Engineer: The target is a PAS domain-containing protein from the Patescibacteria group, possibly just one domain of it.

Target sequence: MAEDTHHEHLIKELTQLLEPVLTGSPQAVYLYLDDTHKACNQKFADLIGYTSPEEWVANENPIDDVDEEDQERTVKAYMNASTNLKASEEKINLVKKDGEKISVEVIFVPLSYRNEIFVLHFIERR

Starting binder sequence: LREPVSLIAGDYGGTPSDEIVEDGKEFFKDPDVSENLKRPVAFVFATMFPDNPDEELRELIKEILQ

Predicted complex (target, then binder):
């Protein structure tokens, strides 16, 4: 509970600091610490068929937004970014809320904030 | 694979460390890094380090974003 409260404060603080990135980017963007501490811009919510960023954030199983065949590769790219602090790109399929598959390029950008590693994801349809 | 730029968001003070500056210049000059990867990283650099003193890095970021 204390760790979750700490992470809740961190995601809120970092989201505020990154507001120019979230609102200024021409791409769908999401920021991820863990399944229950994440944020996104409206472009990302729209891309995958959610009504709002808050609706997406409430989904505690965001890996389900990734096509099953691409889930392992996506997790590996996230782990490489978060462990090795290396930006990278992957071409994967996402699954929208209505079940439609879409082809995207995802760019993983690691950030360190207050001794936690977050990963920004920039996403563009192919 | 080439080692990509590590982005460290510490306290948002606006001035990057020498290591971040040199890693950024190496990353943005790398012809094997796609423009699709360079643009969002440059945008993050401009946002996180507005007080960047390095003229070369500033020019690289400006050209990539424009």
């Amino acid at each position: 509970m204390a760790e979750d409260t700490h992470h809740e404060h961190l995601i809120k603080e970092l989201t505020q600091l990154l507001e120019p990135v979230l609102t200024g980017s021409p791409q769908a963007v999401y920021l991820y610490l863990d399944d229950t501490h994440k944020a996104c811009n409206q472009k990302f919510a729209d891309l995958i068929g959610y009504t709002s960023p808050e609706e997406w954030v409430a989904n505690e199983n965001p890996i389900d937004d990734v096509d099953e065949e691409d889930q392992e590769r996506t997790v590996k790219a996230y782990m490489n970014a978060s462990t090795n602090l290396k930006a990278s790109e992957e071409k994967i399929n996402l699954v929208k809320k209505d079940g439609e598959k879409i082809s995207v390029e995802v760019i993983f950008v690691p950030l360190s904030y207050r001794n936690e590693i977050f990963v920004l994801h920039f996403i563009e349809r192919r | 694979l080439r080692e990509p730029v590590s982005l460290i968001a510490g306290d948002y003070g606006g001035t990057p460390s020498d290591e971040i500056v040199e890693d950024g210049k190496e990353f943005f000059k790398d012809p094997d890094v796609s423009e699709n990867l360079k643009r969002p990283v440059a945008f993050v650099f401009a946002t996180m380090f507005p007080d960047n003193p390095d003229e070369e890095l500033r020019e690289l970021i400006k050209e990539i974003l424009q």

Analyst: All structures and outcomes here come from computational prediction, not measurement.

Engineer: What does P4F+A9F+V41L do to the binder?

Analyst: It makes a poorer predicted binder than the start. In the binder's loop, F4 loses proline's contact with target K86, and F9 reaches target V109 but gives up alanine's backbone hydrogen bond to target S112. L41, in the second helix, gains a hold on target V109, yet the pose shifts. The added bulk may disturb the loop's alignment.

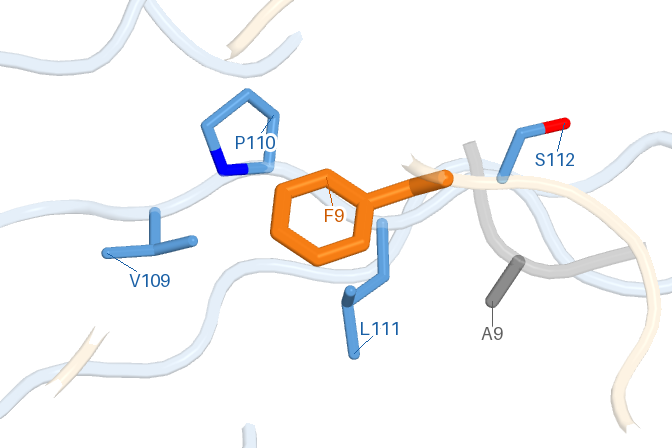
A9F beside target V109, L111 and S112, with the old side chain gray, the new one orange and target residues blue. Dashes in these pictures mark polar contacts in a single prediction; the description keeps to bonds found in a majority of the models.

Engineer: And P4V+T47F?

Analyst: This candidate is expected to be a weaker binder than the start. Position 4 switches from target K86 to A87. In the second helix, F47 meets target L18 but abandons P20 and V21, where threonine rests. Binder S34 also loses its hydrogen bond to target E89. The ring may be too large for threonine's place.

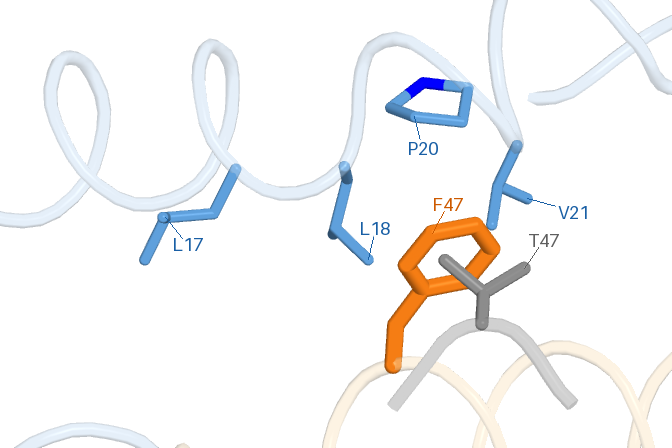
T47F with target L17, L18, P20 and V21.

Engineer: How does A9I+F43K fare?

Analyst: It is a poorer predicted binder, so the start remains the running best. I9 still touches target L111 but lacks the backbone bond to S112. In the second helix, F43 covers target P20, V21 and G24, whereas lysine only grazes that area. A charged, flexible side chain probably suits this nonpolar surface badly.

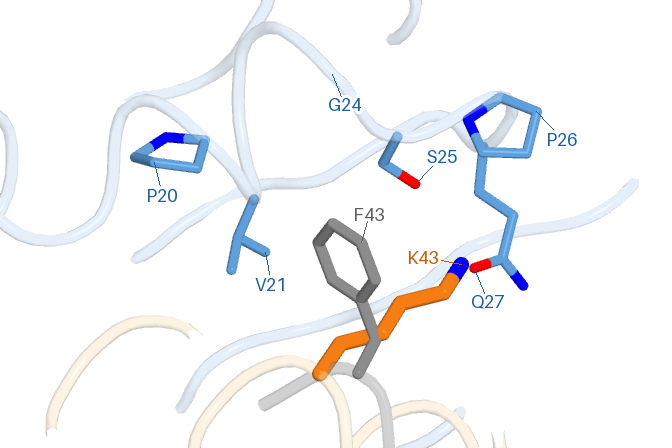
F43K near target P20, V21, G24 and S25.

Engineer: What about S6L+D11E+F43W?

Analyst: The result is expected to be a weaker binder than the start. Tryptophan covers the same target residues as phenylalanine, and loop position 11 stays marginal beside target R114. L6 loosens serine's contact with target L85, while binder N36 loses its hydrogen bond to target E105. Larger side chains seem to add little here.

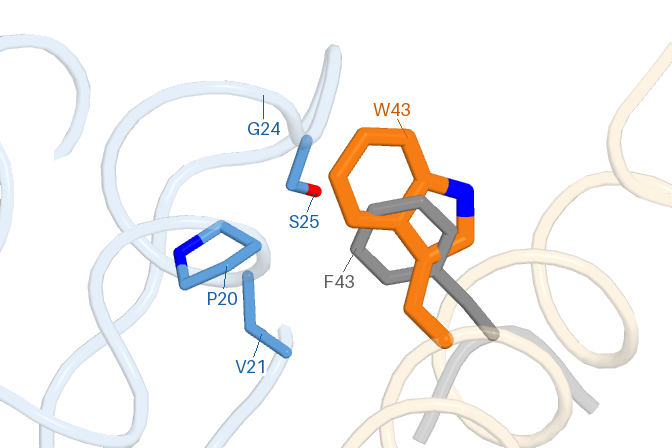
F43W against target P20, V21, G24 and S25.

Engineer: What happens with E3G+P4R+L37I?

Analyst: This is a far better predicted binder and becomes the running best. The loop gains backbone hydrogen bonds from binder G3 to target A87, binder V5 to target L85, and binder L7 to target S112. V5 also settles against target P110, though R4 itself makes only light contact. In the second helix, I37 touches target E89 as well as S88 and I107.

Glycine's flexibility and the removal of proline's ring plausibly let the loop lie along the target like a strand, but the replacements come together, so none takes sole credit.

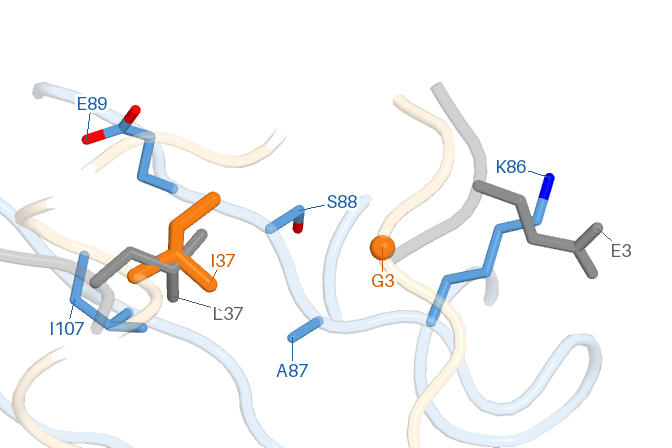
L37I and E3G with target K86, A87, S88, E89 and I107.

Engineer: From there, what does G3K+L7Y+N36Y give?

Analyst: It gives a much poorer predicted binder than the running best. K3 loses the backbone bond to target A87, and Y7 loses the one to target S112. At the start of the second helix, Y36 lies against target E105 and I107 instead of hydrogen bonding to E105. The new contact apparently cannot make up for a loosened loop.

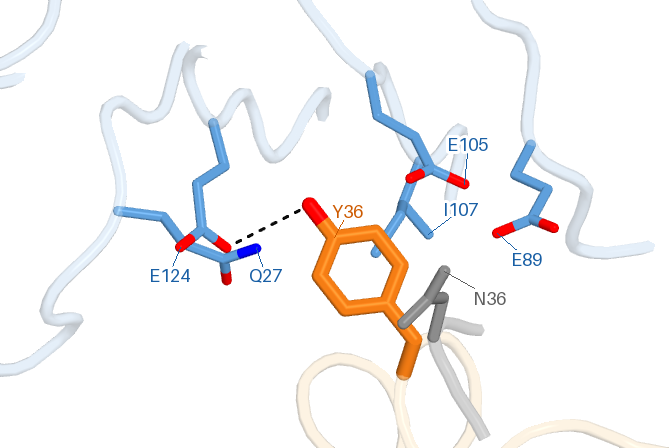
N36Y beside target E89, E105 and I107.

Engineer: And L7I+I8D?

Analyst: That candidate is expected to be a stronger binder, and both replacements carry forward. I7 keeps leucine's contact with target L111 and its backbone bond to S112, while D8 sits closer against target S112 than isoleucine does. Binder Y12 gains a hydrogen bond to the backbone of target L17. Isoleucine favors extended backbones, which may steady the loop, though its share is not isolated.

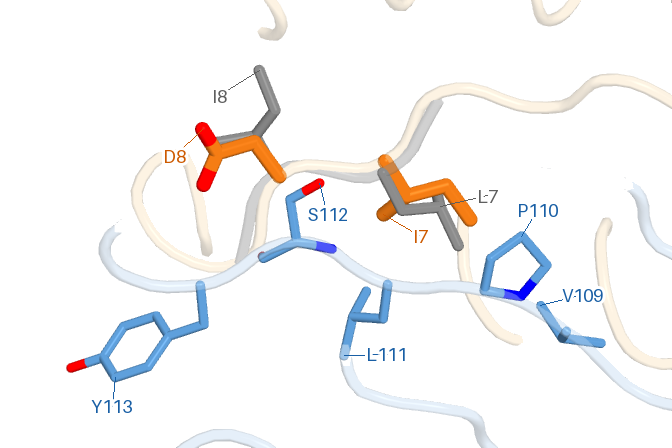
L7I and I8D along target P110, L111, S112 and Y113.

Engineer: How about Y12F+I37Y+F43L?

Analyst: A far poorer predicted binder results. Without its hydroxyl, F12 cannot bond to target L17, and L43 no longer reaches target G24. Y37 adds hydrogen bonds to the backbone of target A87 and S88, but binder R4, V5 and F27 lose contact with target L85, P110 and A87, respectively. The ring may crowd its neighbors away.

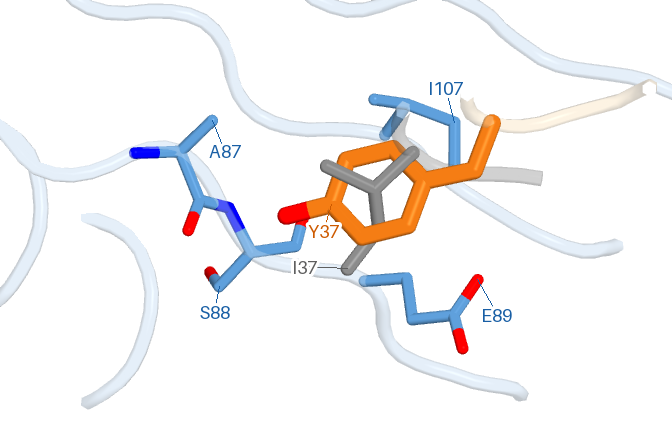
I37Y with target A87, S88, E89 and I107.

Engineer: What comes of N36R+I37L?

Analyst: Predicted binding is about the same, and the running best stands. R36 replaces asparagine's hydrogen bond with salt bridges to target E89 and E105, but lies near the like charge of target R126. L37 keeps target A87, S88 and I107 while letting go of E89. These gains and costs may cancel.

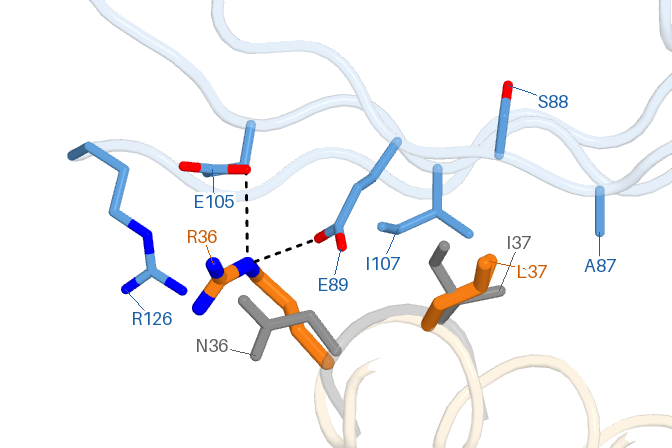
I37L and N36R among target A87, S88, E89, E105, I107 and R126.

Engineer: What is the effect of I37F+F43W?

Analyst: The candidate is expected to be a much weaker binder. F37 touches the same target residues as isoleucine, while W43 slips off target V21. As with tyrosine at 37, binder R4 and V5 lose target L85 and P110. That repetition suggests an aromatic ring there displaces the loop, although both candidates also change position 43.

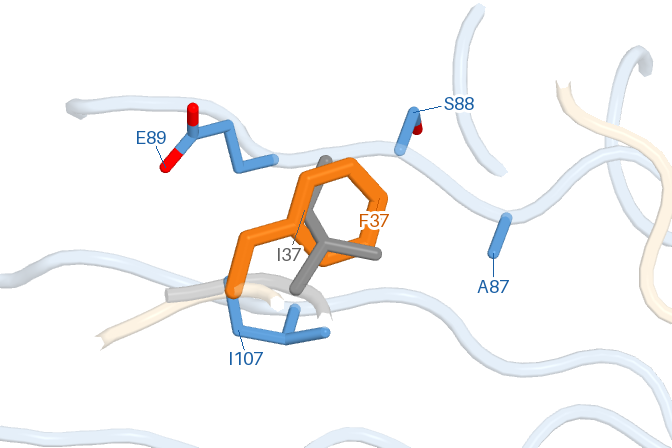
I37F against target A87, S88, E89 and I107.

Engineer: And V5I+F43L+M48A?

Analyst: It is a poorer predicted binder than the running best. I5 preserves valine's backbone bond to target L85 and its contact with P110. In the second helix, however, L43 gives up target G24, and A48 falls short of target L111, which methionine reaches. Lost nonpolar coverage is a likely cost.

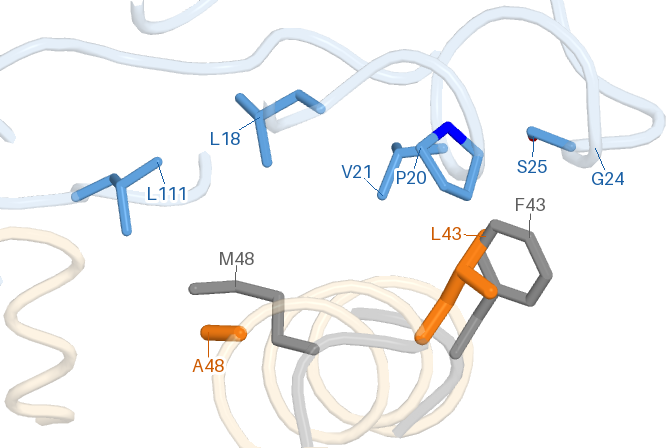
F43L and M48A with target L18, P20, V21, G24, S25 and L111.

Engineer: Where does G3D+V41A+V44M land?

Analyst: It is expected to be a far weaker binder. D3 loses glycine's backbone bond to target A87, and A41 loses valine's contact with target V109. M44 extends beyond target F122 to V21 and L120, but binder I7 comes away from target L111 and S112. Extra helix contacts seem a poor trade for the loop's attachment.

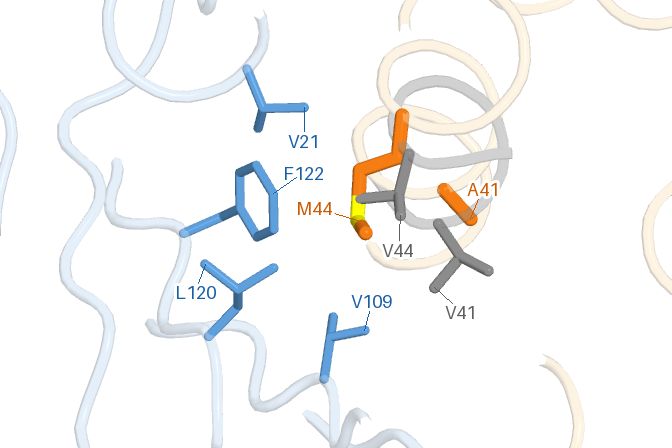
V44M and V41A near target V21, V109, L120 and F122.

Engineer: What does I7T+A9G+V44K do?

Analyst: It yields a much poorer predicted binder, in a different pose. T7 and G9 make no lasting target contact, losing both the nonpolar fit on L111 and the backbone bonds to S112. K44 leaves target F122 for Y32, V75 and a salt bridge with D35. Trimming the loop's side chains while putting charge into a nonpolar patch probably undermines the original site.

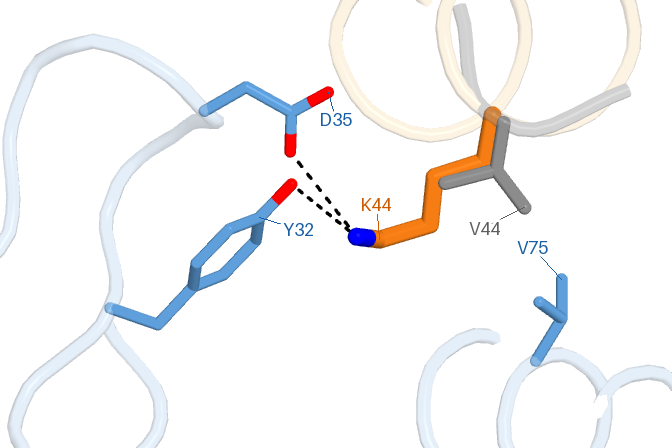
V44K with target Y32, D35 and V75, the old binder laid onto the new pose.

Engineer: How does I7L+F27Y+F43V compare?

Analyst: This one is expected to be a weaker binder than the running best. L7 keeps isoleucine's contacts, but Y27, in the first helix, loosens from target A87. V43 only brushes target V21 and seems too short to cover what phenylalanine does. Binder G10 and D11 gain hydrogen bonds to target R114 and Y113, while binder G3 loses its bond to target A87.

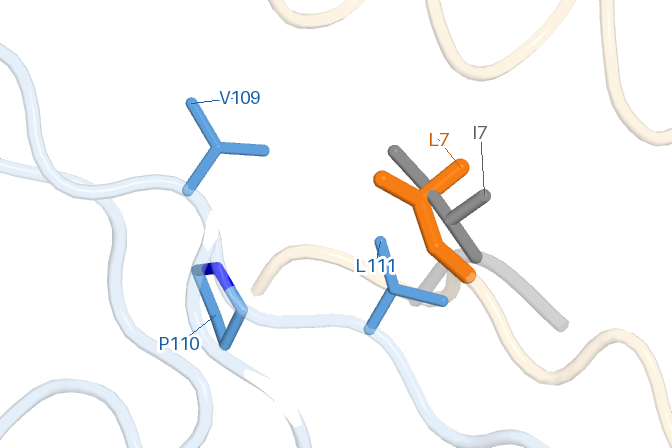
I7L beside target V109, P110 and L111.

Engineer: And D8A+A9M+I37L?

Analyst: The outcome is a poorer predicted binder. A8 draws back from target S112. M9 keeps the backbone bond to that residue and adds one to target R114, but leaves L111. L37 loses target E89 and I107, and binder N36 loses its bond to target E105. Several small losses may add up.

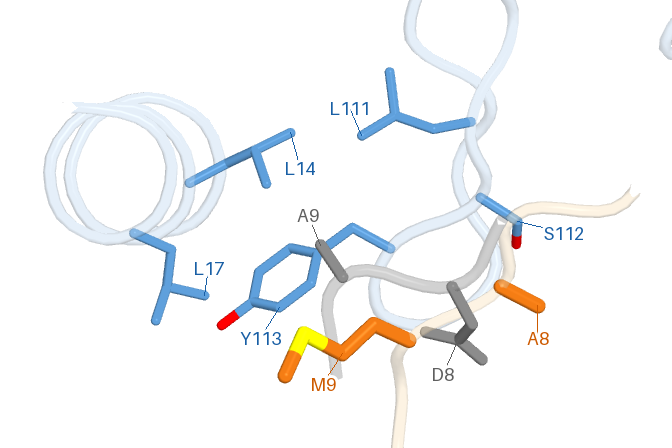
A9M and D8A with target L17, L111, S112 and Y113.

Engineer: What about R2P+T47V+M48L?

Analyst: It is expected to be a stronger binder and takes over as the running best. P2, like arginine, only grazes target K86. V47 keeps threonine's place on target P20 and V21, with a methyl in place of the hydroxyl, which plausibly suits that nonpolar surface. L48 shifts from target L111 to L18. Binder I7 adds a hydrogen bond to target S112, but binder Y12 loses its bond to target L17 and other loop contacts lapse, so contacts alone do not explain the gain.

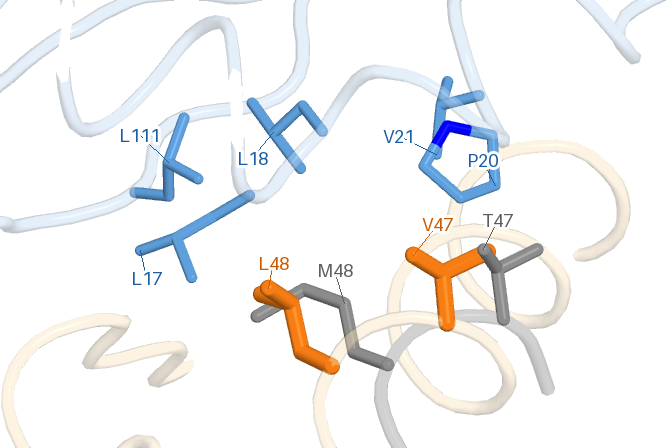
T47V and M48L with target L17, L18, P20, V21 and L111.

Engineer: How does P2N+F43L fare?

Analyst: It is an equally good predicted binder, more or less, and is not carried forward. N2 stays as peripheral to target K86 as proline. L43 loses target G24 but holds V21 and S25. Leucine therefore looks tolerable here, suggesting that the earlier setbacks involving F43L owe much to the accompanying replacements.

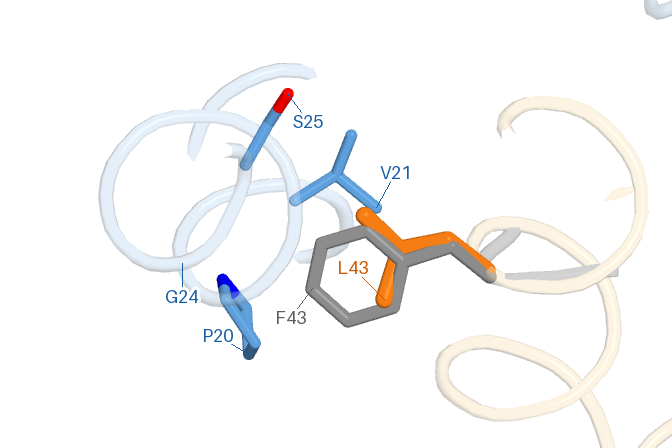
F43L near target P20, V21, G24 and S25.

Engineer: Which design is best overall?

Analyst: The one carrying R2P+E3G+P4R+L7I+I8D+L37I+T47V+M48L. It is a far better predicted binder than the start, and its modelled interface is confident.

Final binder sequence: LPGRVSIDAGDYGGTPSDEIVEDGKEFFKDPDVSENIKRPVAFVFAVLFPDNPDEELRELIKEILQ

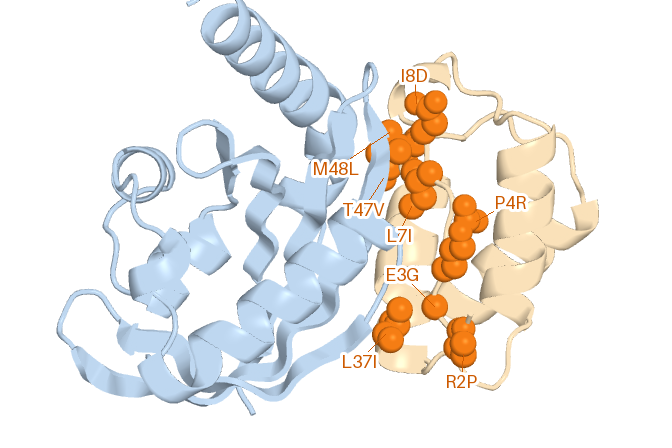
The final complex, with the target pale blue, the binder pale orange and side chains that differ from the start as orange spheres.

Engineer: So what does this target want from a binder?

Analyst: The predictions favor an extended loop held by backbone hydrogen bonds, from binder G3 to target A87, binder V5 to target L85, and binder I7 and A9 to target S112. They favor glycine at 3, branched nonpolar residues at 5 and 7 against target P110 and L111, and alanine at 9. Binder Y12 rests on target L17, and binder F27 on target A87.

They also favor a nonpolar face on the second helix. Position 37 suits isoleucine, or possibly leucine, beside target S88 and I107. Binder P40 and V44 cover target F122, and binder V41 covers target V109. Phenylalanine or leucine at 43 and valine at 47 meet target V21, with leucine at 48 on target L18. At the edge, binder S34 hydrogen bonds to target E89, but added salt bridges nearby bring no clear predicted gain.

With the caution that every candidate combines replacements, the predictions disfavor charge at 3, 43 or 44, aromatic rings at 37, alanine at 41 or 48, and added contacts that come at the expense of the loop's backbone pairing.